The residue to picture first is a methionine on a helix of the target, the second of two side by side: long, flexible and greasy, in a neighbourhood that also offers acids and amides. The target is ClpS, the ATP-dependent Clp protease adapter protein, here from Cyanophyceae. In bacteria, ClpS hands proteins with certain N-terminal residues to the Clp protease for destruction. Every structure and every outcome I describe is computed; nothing here has been measured at the bench.

The target chain reads: MGTSVIDKSSTSTVRKHAPRYKVLLHNDDFNPMEYVVQVLMQTIAGMTQPQAVNIMMETHNSGVGLVITCALEHAEFYAETLCNNGLTSTIEPDE

The binder is a small helical protein of 88 residues, and it starts as: SRERMRRAFERVVRRLARNARERGDEEELAQLERLAEPTFEYMVSLAERRGISVEEFERRLEEIERRLRRGEPPLDLGEAVVEFLRLQ

This is the structural model for those sequences.
């Protein structure tokens, strides 16, 4: 339940607010590249085709690509939805 | 041949990099360096599947390069791929 981690904010940091999570896509050999692009566009609010192509290429090249950074609840939903469509996705805190 | 396609693609990459430098966009420059080669391989594969000839591949990339020289989109490799697919 990490909603608002902190407001014990006597240390001022420029971006202190609810924690953010990275949604990561991992490379796989089973899905065509065009399908990966399609699922990204269908799943992530506001994702454009050029953005999806870049993420797909990064994932292919590096083994992992950053899909989006967002609040925990959205990150969980996105990763679950990507996985339900046959892709491999995880989340991790954005530090 | 494939070499002609690579030369046309590299001209687009060089122009994308030049424009990114003019904007001070260091992240785009790093992305271009990392992703240029895999993007070329992807575009060649797309061209083969869609029956796009070497001459048409070159022509589409030359048009994209001309737009980039005028300061027009595309702004990055993903946009360039999308525009390449849209041109006829």
């Amino acid at each position: 339940m990490g909603t608002s981690v902190i407001d014990k904010s006597s240390t001022s940091t420029v971006r202190k607010h609810a924690p953010r999570y990275k949604v990561l896509l991992h490379n796989d050999d089973f899905n065509p590249m065009e399908y990966v692009v399609q699922v990204l566009m269908q799943t992530i609010a506001g994702m454009t085709q050029p953005q999806a192509v870049n993420i797909m290429m990064e994932t292919h090249n590096s083994g992992v690509g950053l899909v989006i950074t967002c609040a925990l609840e959205h990150a969980e939903f996105y990763a679950e939805t990507l996985c339900n469509n046959g892709l491999t996705s995880t989340i991790e805190p954005d530090e | 041949s494939r070499e002609r396609m690579r030369r046309a693609f590299e001209r687009v990459v060089r122009r994308l990099a030049r424009n990114a430098r003019e904007r001070g966009d260091e992240e785009e420059l790093a992305q271009l360096e990392r992703l240029a080669e895999p993007t070329f391989e992807y575009m060649v594969s797309l061209a083969e599947r869609r029956g796009i000839s070497v001459e048409e591949f070159e022509r589409r990339l030359e048009e994209i390069e001309r737009r980039l020289r005028r300061g027009e989109p595309p702004l990055d490799l993903g946009e360039a791929v999308v525009e390449f697919l849209r041109l006829q």

That methionine is Met57. In the starting model, two binder residues on helix 2 rest against it, Leu35 and Tyr42. Tyr42 also reaches the target's Met33 and Met56, while Leu35 also meets Glu58 and Asn61. Around this greasy patch sit charged pairs: binder Arg34 with target Glu58, and binder Arg49 with target Glu34. Binder Leu46 lies along Glu34 too, and Pro38 touches Asn61. The second contact region is helix 4 and the loop before it. There Asp76 hydrogen-bonds to target Asn54, as does the backbone of Gly78, while Glu79, Val81 and Val82 cover Pro50, Val53 and Gln49. In each round I name the substitutions first, so you have a moment to guess. Each is made on the incumbent, the best design so far.

Round one makes four substitutions together: arginine 21 to glutamate, glutamine 31 to glutamate, glycine 78 to alanine and valine 81 to leucine. Arg21, on helix 1, has no lasting contact with the target, and Gln31, on helix 2, only grazes Asn54. Gly78 gives its backbone hydrogen bond to Asn54, and Val81 sits against Val53. The combination is predicted to be badly damaging, and the incumbent stays. The model finds no dependable placement for the new binder, so there are no new contacts to read. Added bulk at 78 and 81 may be part of the trouble, but four changes at once leave the blame unassigned.

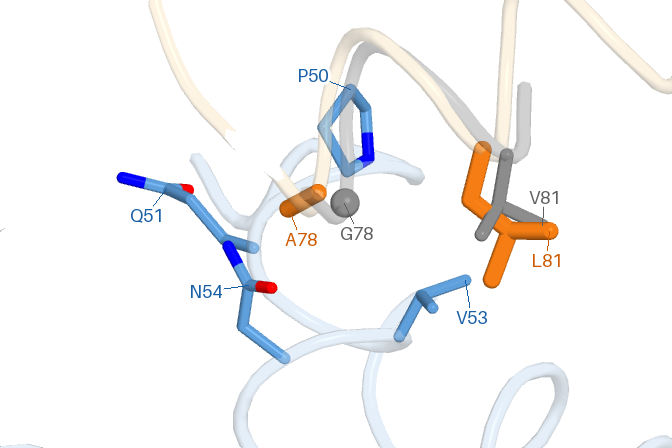
Glycine 78 to alanine and valine 81 to leucine, with the variant laid onto the earlier design's pose, near target Pro50, Gln51, Val53 and Asn54; the old side chains are gray, the new ones orange and the target's residues blue. The close-ups each come from a single predicted structure, whose polar contacts are dashed; the discussion ignores those that don't recur across predictions.

Round two is a single substitution, leucine 35 to aspartate. The leucine lies on Met57, Glu58 and Asn61 of the target. This variant ranks far worse than the incumbent, which is kept. Again the binder has no trustworthy pose. The likely reason is charge: an acid replaces a greasy side chain beside a methionine, and the target's own Glu58 is close by.

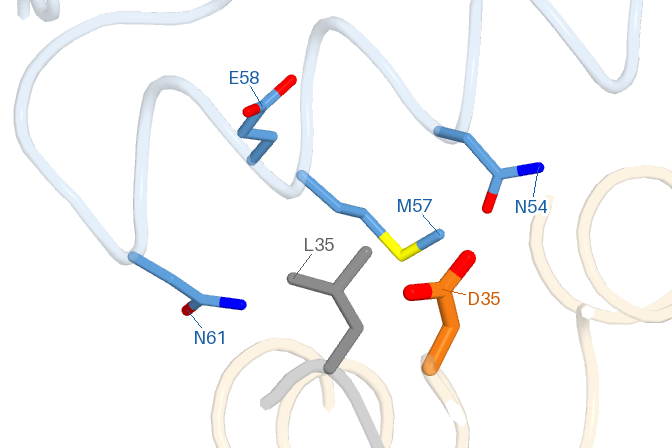
Leucine 35 to aspartate, with target Met57, Glu58, Asn61 and Asn54.

Round three returns to the same position with leucine 35 to isoleucine, so the starting contacts are those just described. The swap is predicted to be tolerated: it ranks about level with the incumbent, and is not carried forward. Isoleucine still covers Met57 and Glu58 but loses Asn61. Presumably a greasy side chain of the same size does much the same job here.

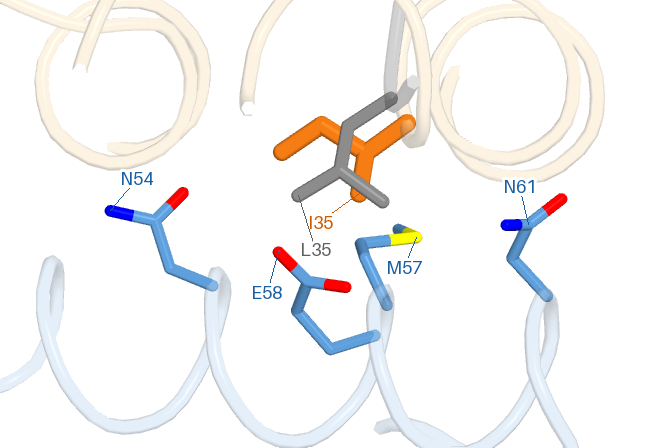
Leucine 35 to isoleucine, with target Met57, Glu58, Asn61 and Asn54.

In round four, tyrosine 42 becomes threonine. The tyrosine, in the middle of helix 2, spreads over three methionines of the target, Met33, Met56 and Met57. Predicted binding is far weaker, and the incumbent holds its place. No reliable pose survives. Threonine is much smaller and has no aromatic ring, so it probably can't cover the methionines as tyrosine does.

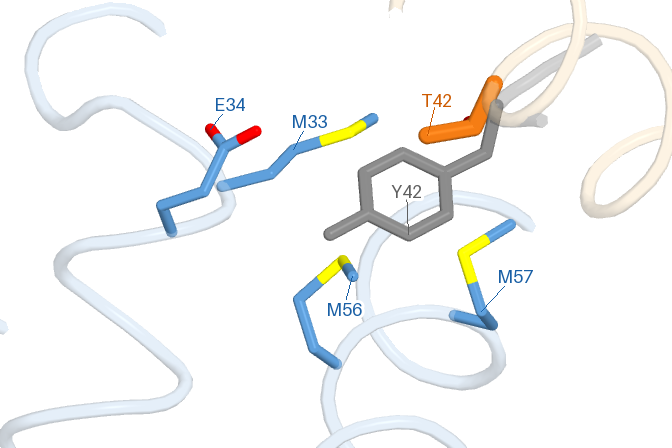
Tyrosine 42 to threonine, with the variant laid onto the earlier design's pose, near target Met33, Glu34, Met56 and Met57.

Round five takes arginine 49 to alanine, near the end of helix 2. The arginine forms a salt bridge with the target's Glu34. The alanine version ranks better, and becomes the incumbent. Ala49 itself has no lasting contact with the target, while Pro38 now touches Met57 as well as Asn61. So the model can evidently do without this salt bridge, though the contacts don't show why losing it should help.

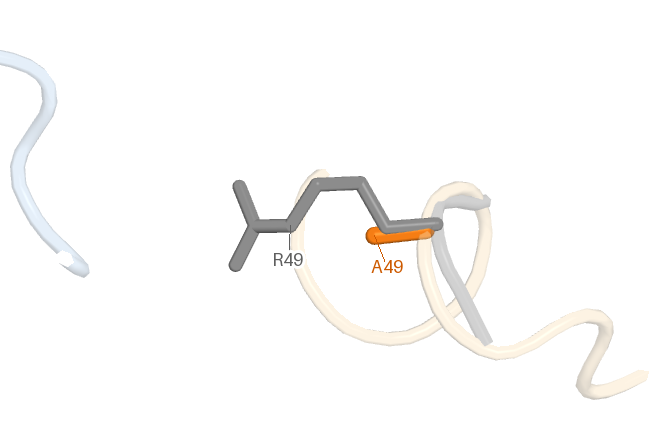
Arginine 49 to alanine, with the old binder laid onto the new pose.

Round six moves away from the interface, to helix 3, with leucine 61 to methionine. The leucine makes no steady contact with the target. The substitution is predicted to be advantageous, and the methionine joins the incumbent. Met61 doesn't meet the target either, so the contacts offer no explanation.

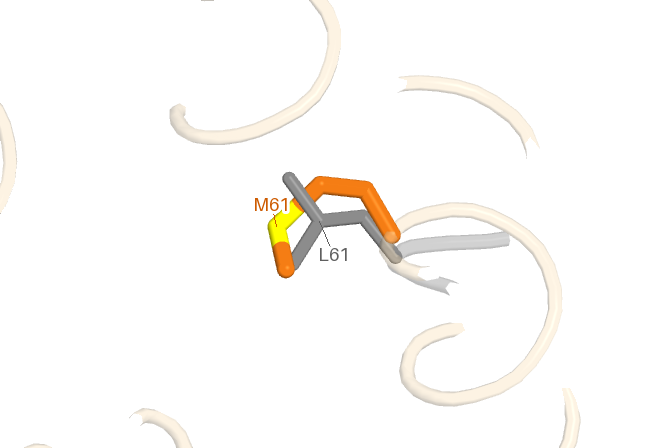
Leucine 61 to methionine, on helix 3 of the binder.

Round seven tries leucine 35 to aspartate again, now in the improved background. Here the leucine rests on Met57 and Asn61. The result is once more far worse, and the incumbent is unchanged. The pose is lost as it was before, which fits the same inference: this spot suits a greasy side chain and not a negative charge.

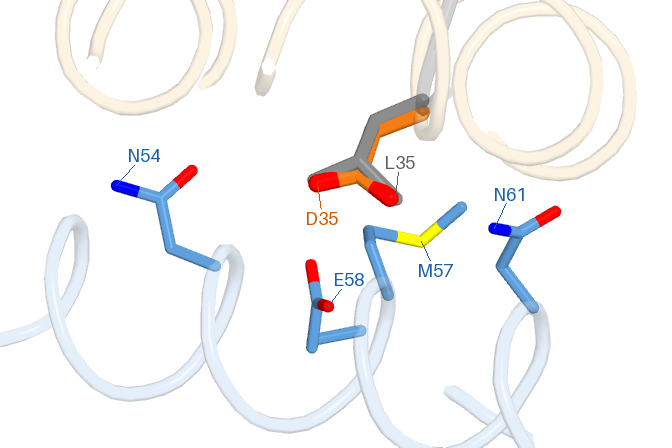
Leucine 35 to aspartate, with the variant laid onto the earlier design's pose, near target Met57, Glu58, Asn61 and Asn54.

Round eight combines arginine 34 to lysine, tyrosine 42 to lysine, arginine 50 to glutamate and glutamate 79 to lysine. Arg34 pairs with Glu58, and Tyr42 covers the three methionines. Arg50 is now the partner of Glu34, and Glu79 lies against Pro50. The set ranks far worse than the incumbent, which stays. With no settled pose, the individual effects can't be separated. One plausible contributor is glutamate 50, which would put a negative charge where an arginine had been pairing with an acid.

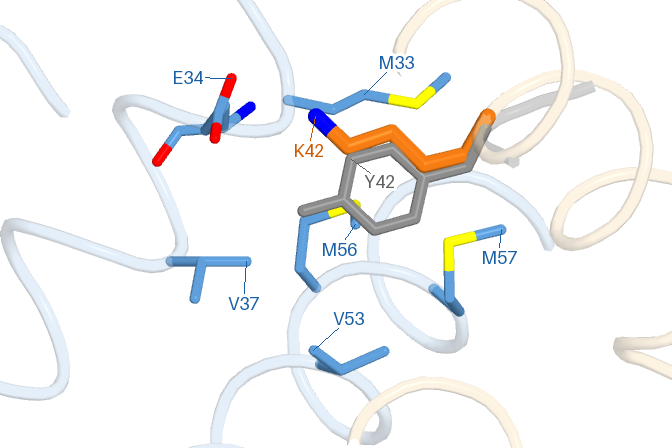
Tyrosine 42 to lysine, with the variant laid onto the earlier design's pose, near target Met33, Glu34, Val37, Val53, Met56 and Met57.

Round nine brings another four: leucine 35 to phenylalanine, arginine 50 to phenylalanine, leucine 77 to asparagine and valine 81 to phenylalanine. Leu35 touches Met57 and Asn61, Arg50 holds Glu34, Leu77 at the start of helix 4 just brushes Asn54, and Val81 sits on Val53. Together they are predicted to be severely damaging, so nothing is carried forward. The model can't place this binder with confidence. Two much larger rings and a lost positive charge could each matter, but this round doesn't say which does.

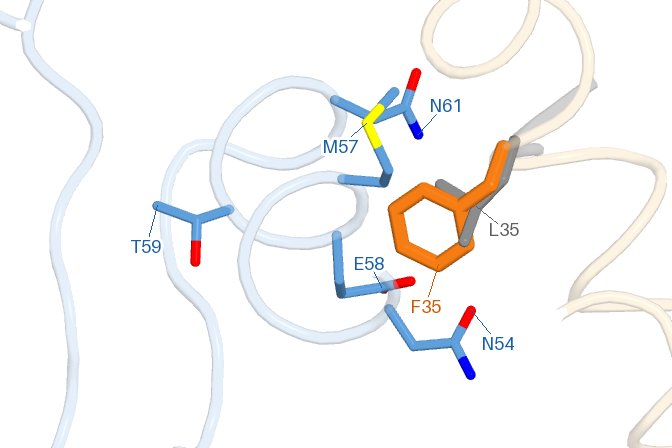
Leucine 35 to phenylalanine, with the variant laid onto the earlier design's pose, near target Asn54, Met57, Glu58, Thr59 and Asn61.

Round ten puts in glutamate 41 to valine, arginine 50 to isoleucine, glutamate 79 to aspartate and valine 81 to serine. Glu41 makes only slight contact with His60. The other three have the roles we have met: Arg50 with Glu34, Glu79 against Pro50, Val81 against Val53. Predicted binding drops sharply, and the incumbent survives. The pose is undefined once more. Isoleucine can't form a salt bridge and serine is less greasy than valine, so either may contribute, but neither is tested alone.

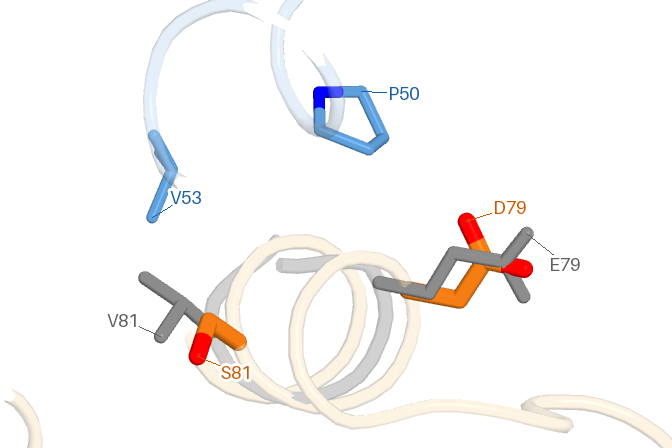
Valine 81 to serine and glutamate 79 to aspartate, with the variant laid onto the earlier design's pose, near target Pro50 and Val53.

Round eleven looks gentle: leucine 46 to isoleucine, late in helix 2, where the leucine lies along Glu34. Yet the variant ranks far worse, and the incumbent remains. Ile46 still rests on Glu34. What disappears is a contact elsewhere, the hydrogen bond from Asp76 to Asn54. That loss goes along with the poor ranking, but the contacts don't tell us how a change at 46 brings it about.

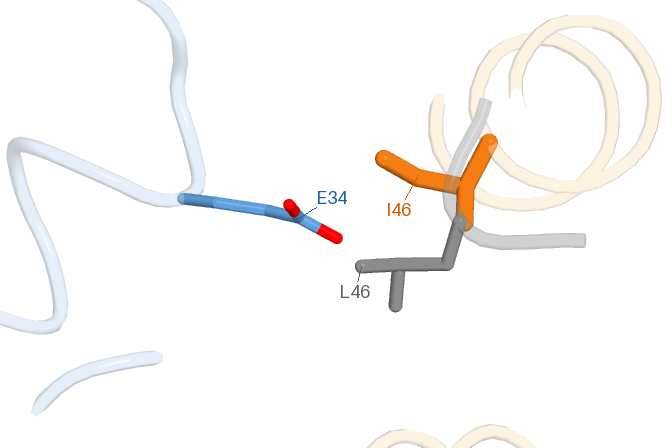
Leucine 46 to isoleucine, with target Glu34.

In round twelve, valine 82 on helix 4 becomes alanine. The valine covers target Gln49 and Pro50. This one is predicted to be heavily damaging, and is dropped. No confident placement is left. Alanine is smaller, and probably leaves too little greasy surface against Pro50.

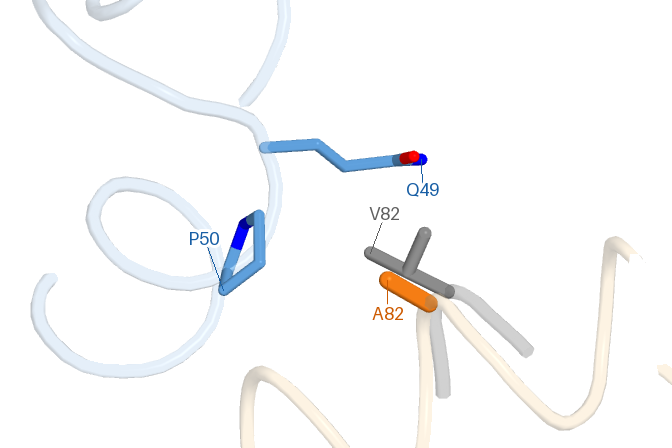
Valine 82 to alanine, with target Gln49 and Pro50.

Round thirteen pairs leucine 35 to aspartate with glutamate 37 to aspartate. Leu35 sits on Met57 and Asn61; Glu37 has no steady contact with the target. The pair ranks far worse, leaving the incumbent in place, and the pose is lost. Aspartate 35 has done this twice alone, so it is the likelier cause, though glutamate 37 has no test of its own.

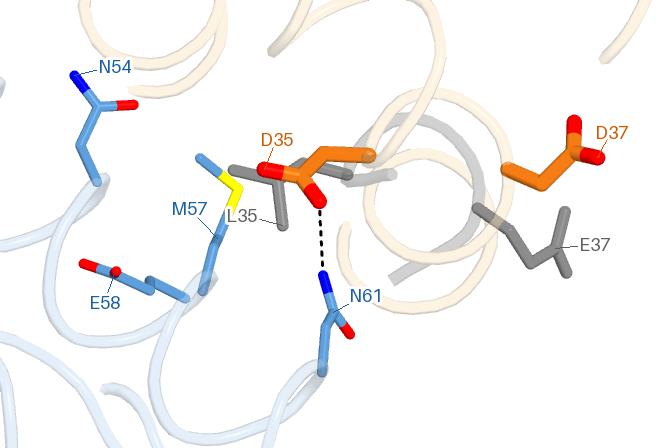
Leucine 35 to aspartate and glutamate 37 to aspartate, with target Asn54, Met57, Glu58 and Asn61.

Round fourteen changes proline 38 to valine and glutamate 41 to aspartate. The proline touches Met57 and Asn61, and the glutamate grazes His60. The pair ranks better and is the new incumbent. Val38 lies on Met57 and His60, and Asp41 has no lasting contact. Nearby, the backbone of Arg34 now hydrogen-bonds to Asn61 and Thr39 reaches Met57, while Tyr42 lets go of Met57 . Valine is a greasy match for a methionine, but the two substitutions share the credit.

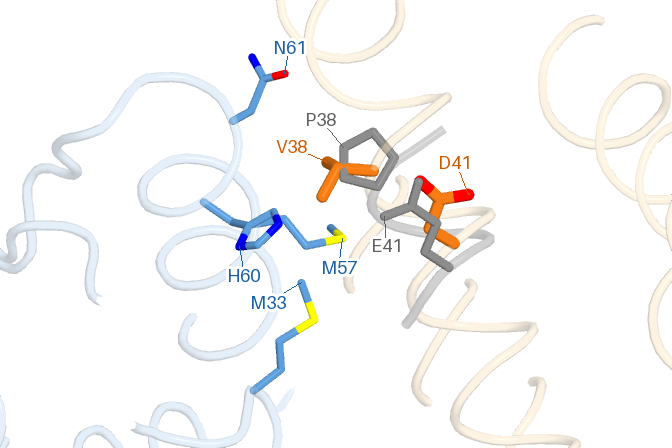
Proline 38 to valine and glutamate 41 to aspartate, with target Met33, Met57, His60 and Asn61.

Round fifteen makes four substitutions at positions with no steady target contact: glutamate 28 to valine, phenylalanine 40 to leucine, alanine 80 to valine and glutamate 83 to alanine. As a set they are predicted to be advantageous, and all four are carried forward. None of the new side chains meets the target. The one gain is elsewhere, a hydrogen bond from Gln31 to Asn54. Which of the four matters, and why, the contacts don't reveal.

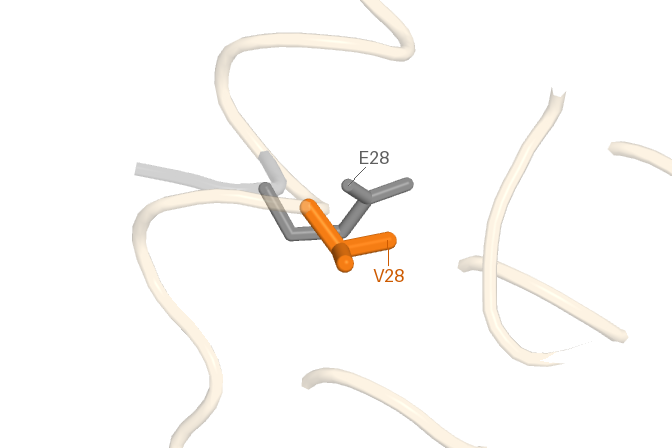
Glutamate 28 to valine, on helix 2 of the binder.

Round sixteen asks about leucine 35 to asparagine. In this incumbent the leucine again covers Met57, Glu58 and Asn61. The variant ranks worse, though not drastically so, and the incumbent stands. Asn35 hydrogen-bonds to Glu58 and Asn61 but gives up Met57, which Tyr42 picks up again. The new polar contacts seem not to repay the lost greasy one.

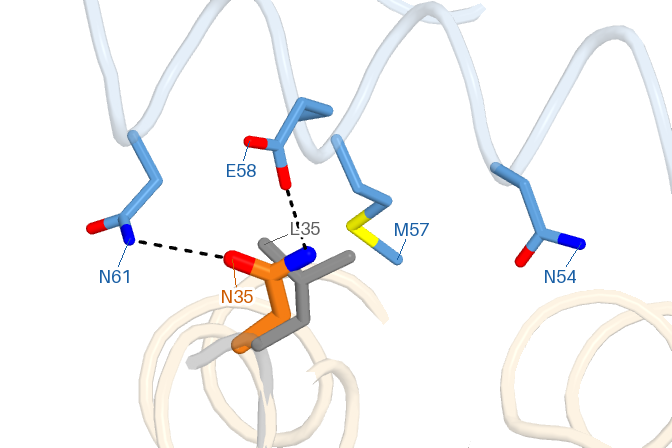
Leucine 35 to asparagine, with target Asn54, Met57, Glu58 and Asn61.

Round seventeen changes glutamine 31 to aspartate, at the residue that now hydrogen-bonds to Asn54. Predicted binding is weaker, and the glutamine is kept. Asp31 has no steady contact. Arg34 loses its backbone hydrogen bond to Asn61, and Leu35 no longer rests on Met57 or Glu58. Aspartate is shorter as well as charged, so it may simply fail to replace the glutamine's contact.

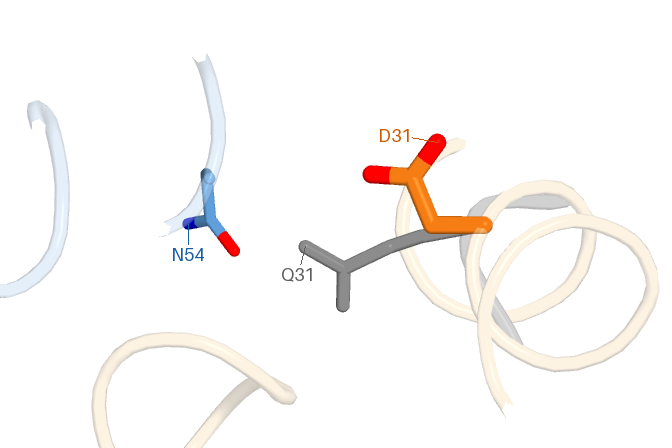
Glutamine 31 to aspartate, with target Asn54.

Round eighteen joins leucine 35 to asparagine with arginine 86 to glutamate. Leu35 has its usual three neighbours, and Arg86, near the end of helix 4, barely reaches Gln49. The double variant ranks worse and is not adopted. Asn35 bonds to Glu58 and Asn61 as before, Tyr42 regains Met57, and Glu86 touches nothing steadily. Asparagine 35 was already unfavourable alone, so it probably accounts for at least part of this; the share due to position 86 is unknown.

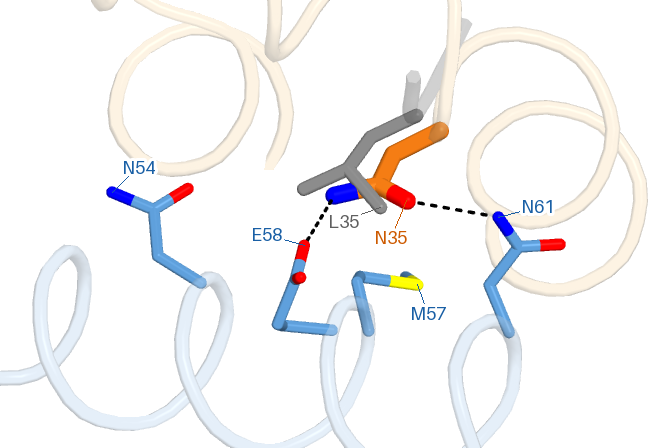
Leucine 35 to asparagine, with target Asn54, Met57, Glu58 and Asn61.

That is the whole series, and the best design is the incumbent from round fifteen, predicted to rank far better than the start. Its sequence is: SRERMRRAFERVVRRLARNARERGDEEVLAQLERLAEVTLDYMVSLAEARGISVEEFERRMEEIERRLRRGEPPLDLGEVVVAFLRLQ

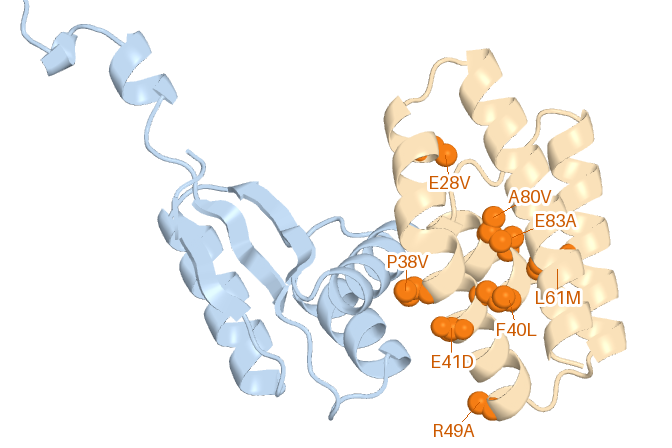
The whole final complex, with the target in pale blue, the binder in pale orange and the side chains that differ from the start as orange spheres.

So what does this target want from a binder? The predictions favor a greasy side chain at 35, over Met57: leucine and isoleucine rank alike, asparagine is worse, and aspartate is far worse each time. Phenylalanine there was tried only in a failed group, so it stays open. At 42 they favor tyrosine over the smaller threonine, across Met33 and Met56. Valine at 38 suits Met57 and His60, with its credit shared with aspartate 41.

On helix 4, valine 82 should keep its size against Pro50. Valine 81, glycine 78 and glutamate 79 are best left alone, but with less certainty, since they changed only in groups. Leucine 46 is worth keeping even though isoleucine makes the same contact.

Among the polar positions, glutamine 31 is favored over aspartate for reaching Asn54, which also takes hydrogen bonds from Asp76 and the backbone of Gly78. Arginines 34 and 50 pair with Glu58 and Glu34, and replacing them is a risk seen only in mixed sets. Arginine 49 is the reminder that not every salt bridge earns its place: alanine ranks better there. Above all, the predictions advise against putting a negative charge on the greasy patch around Met57.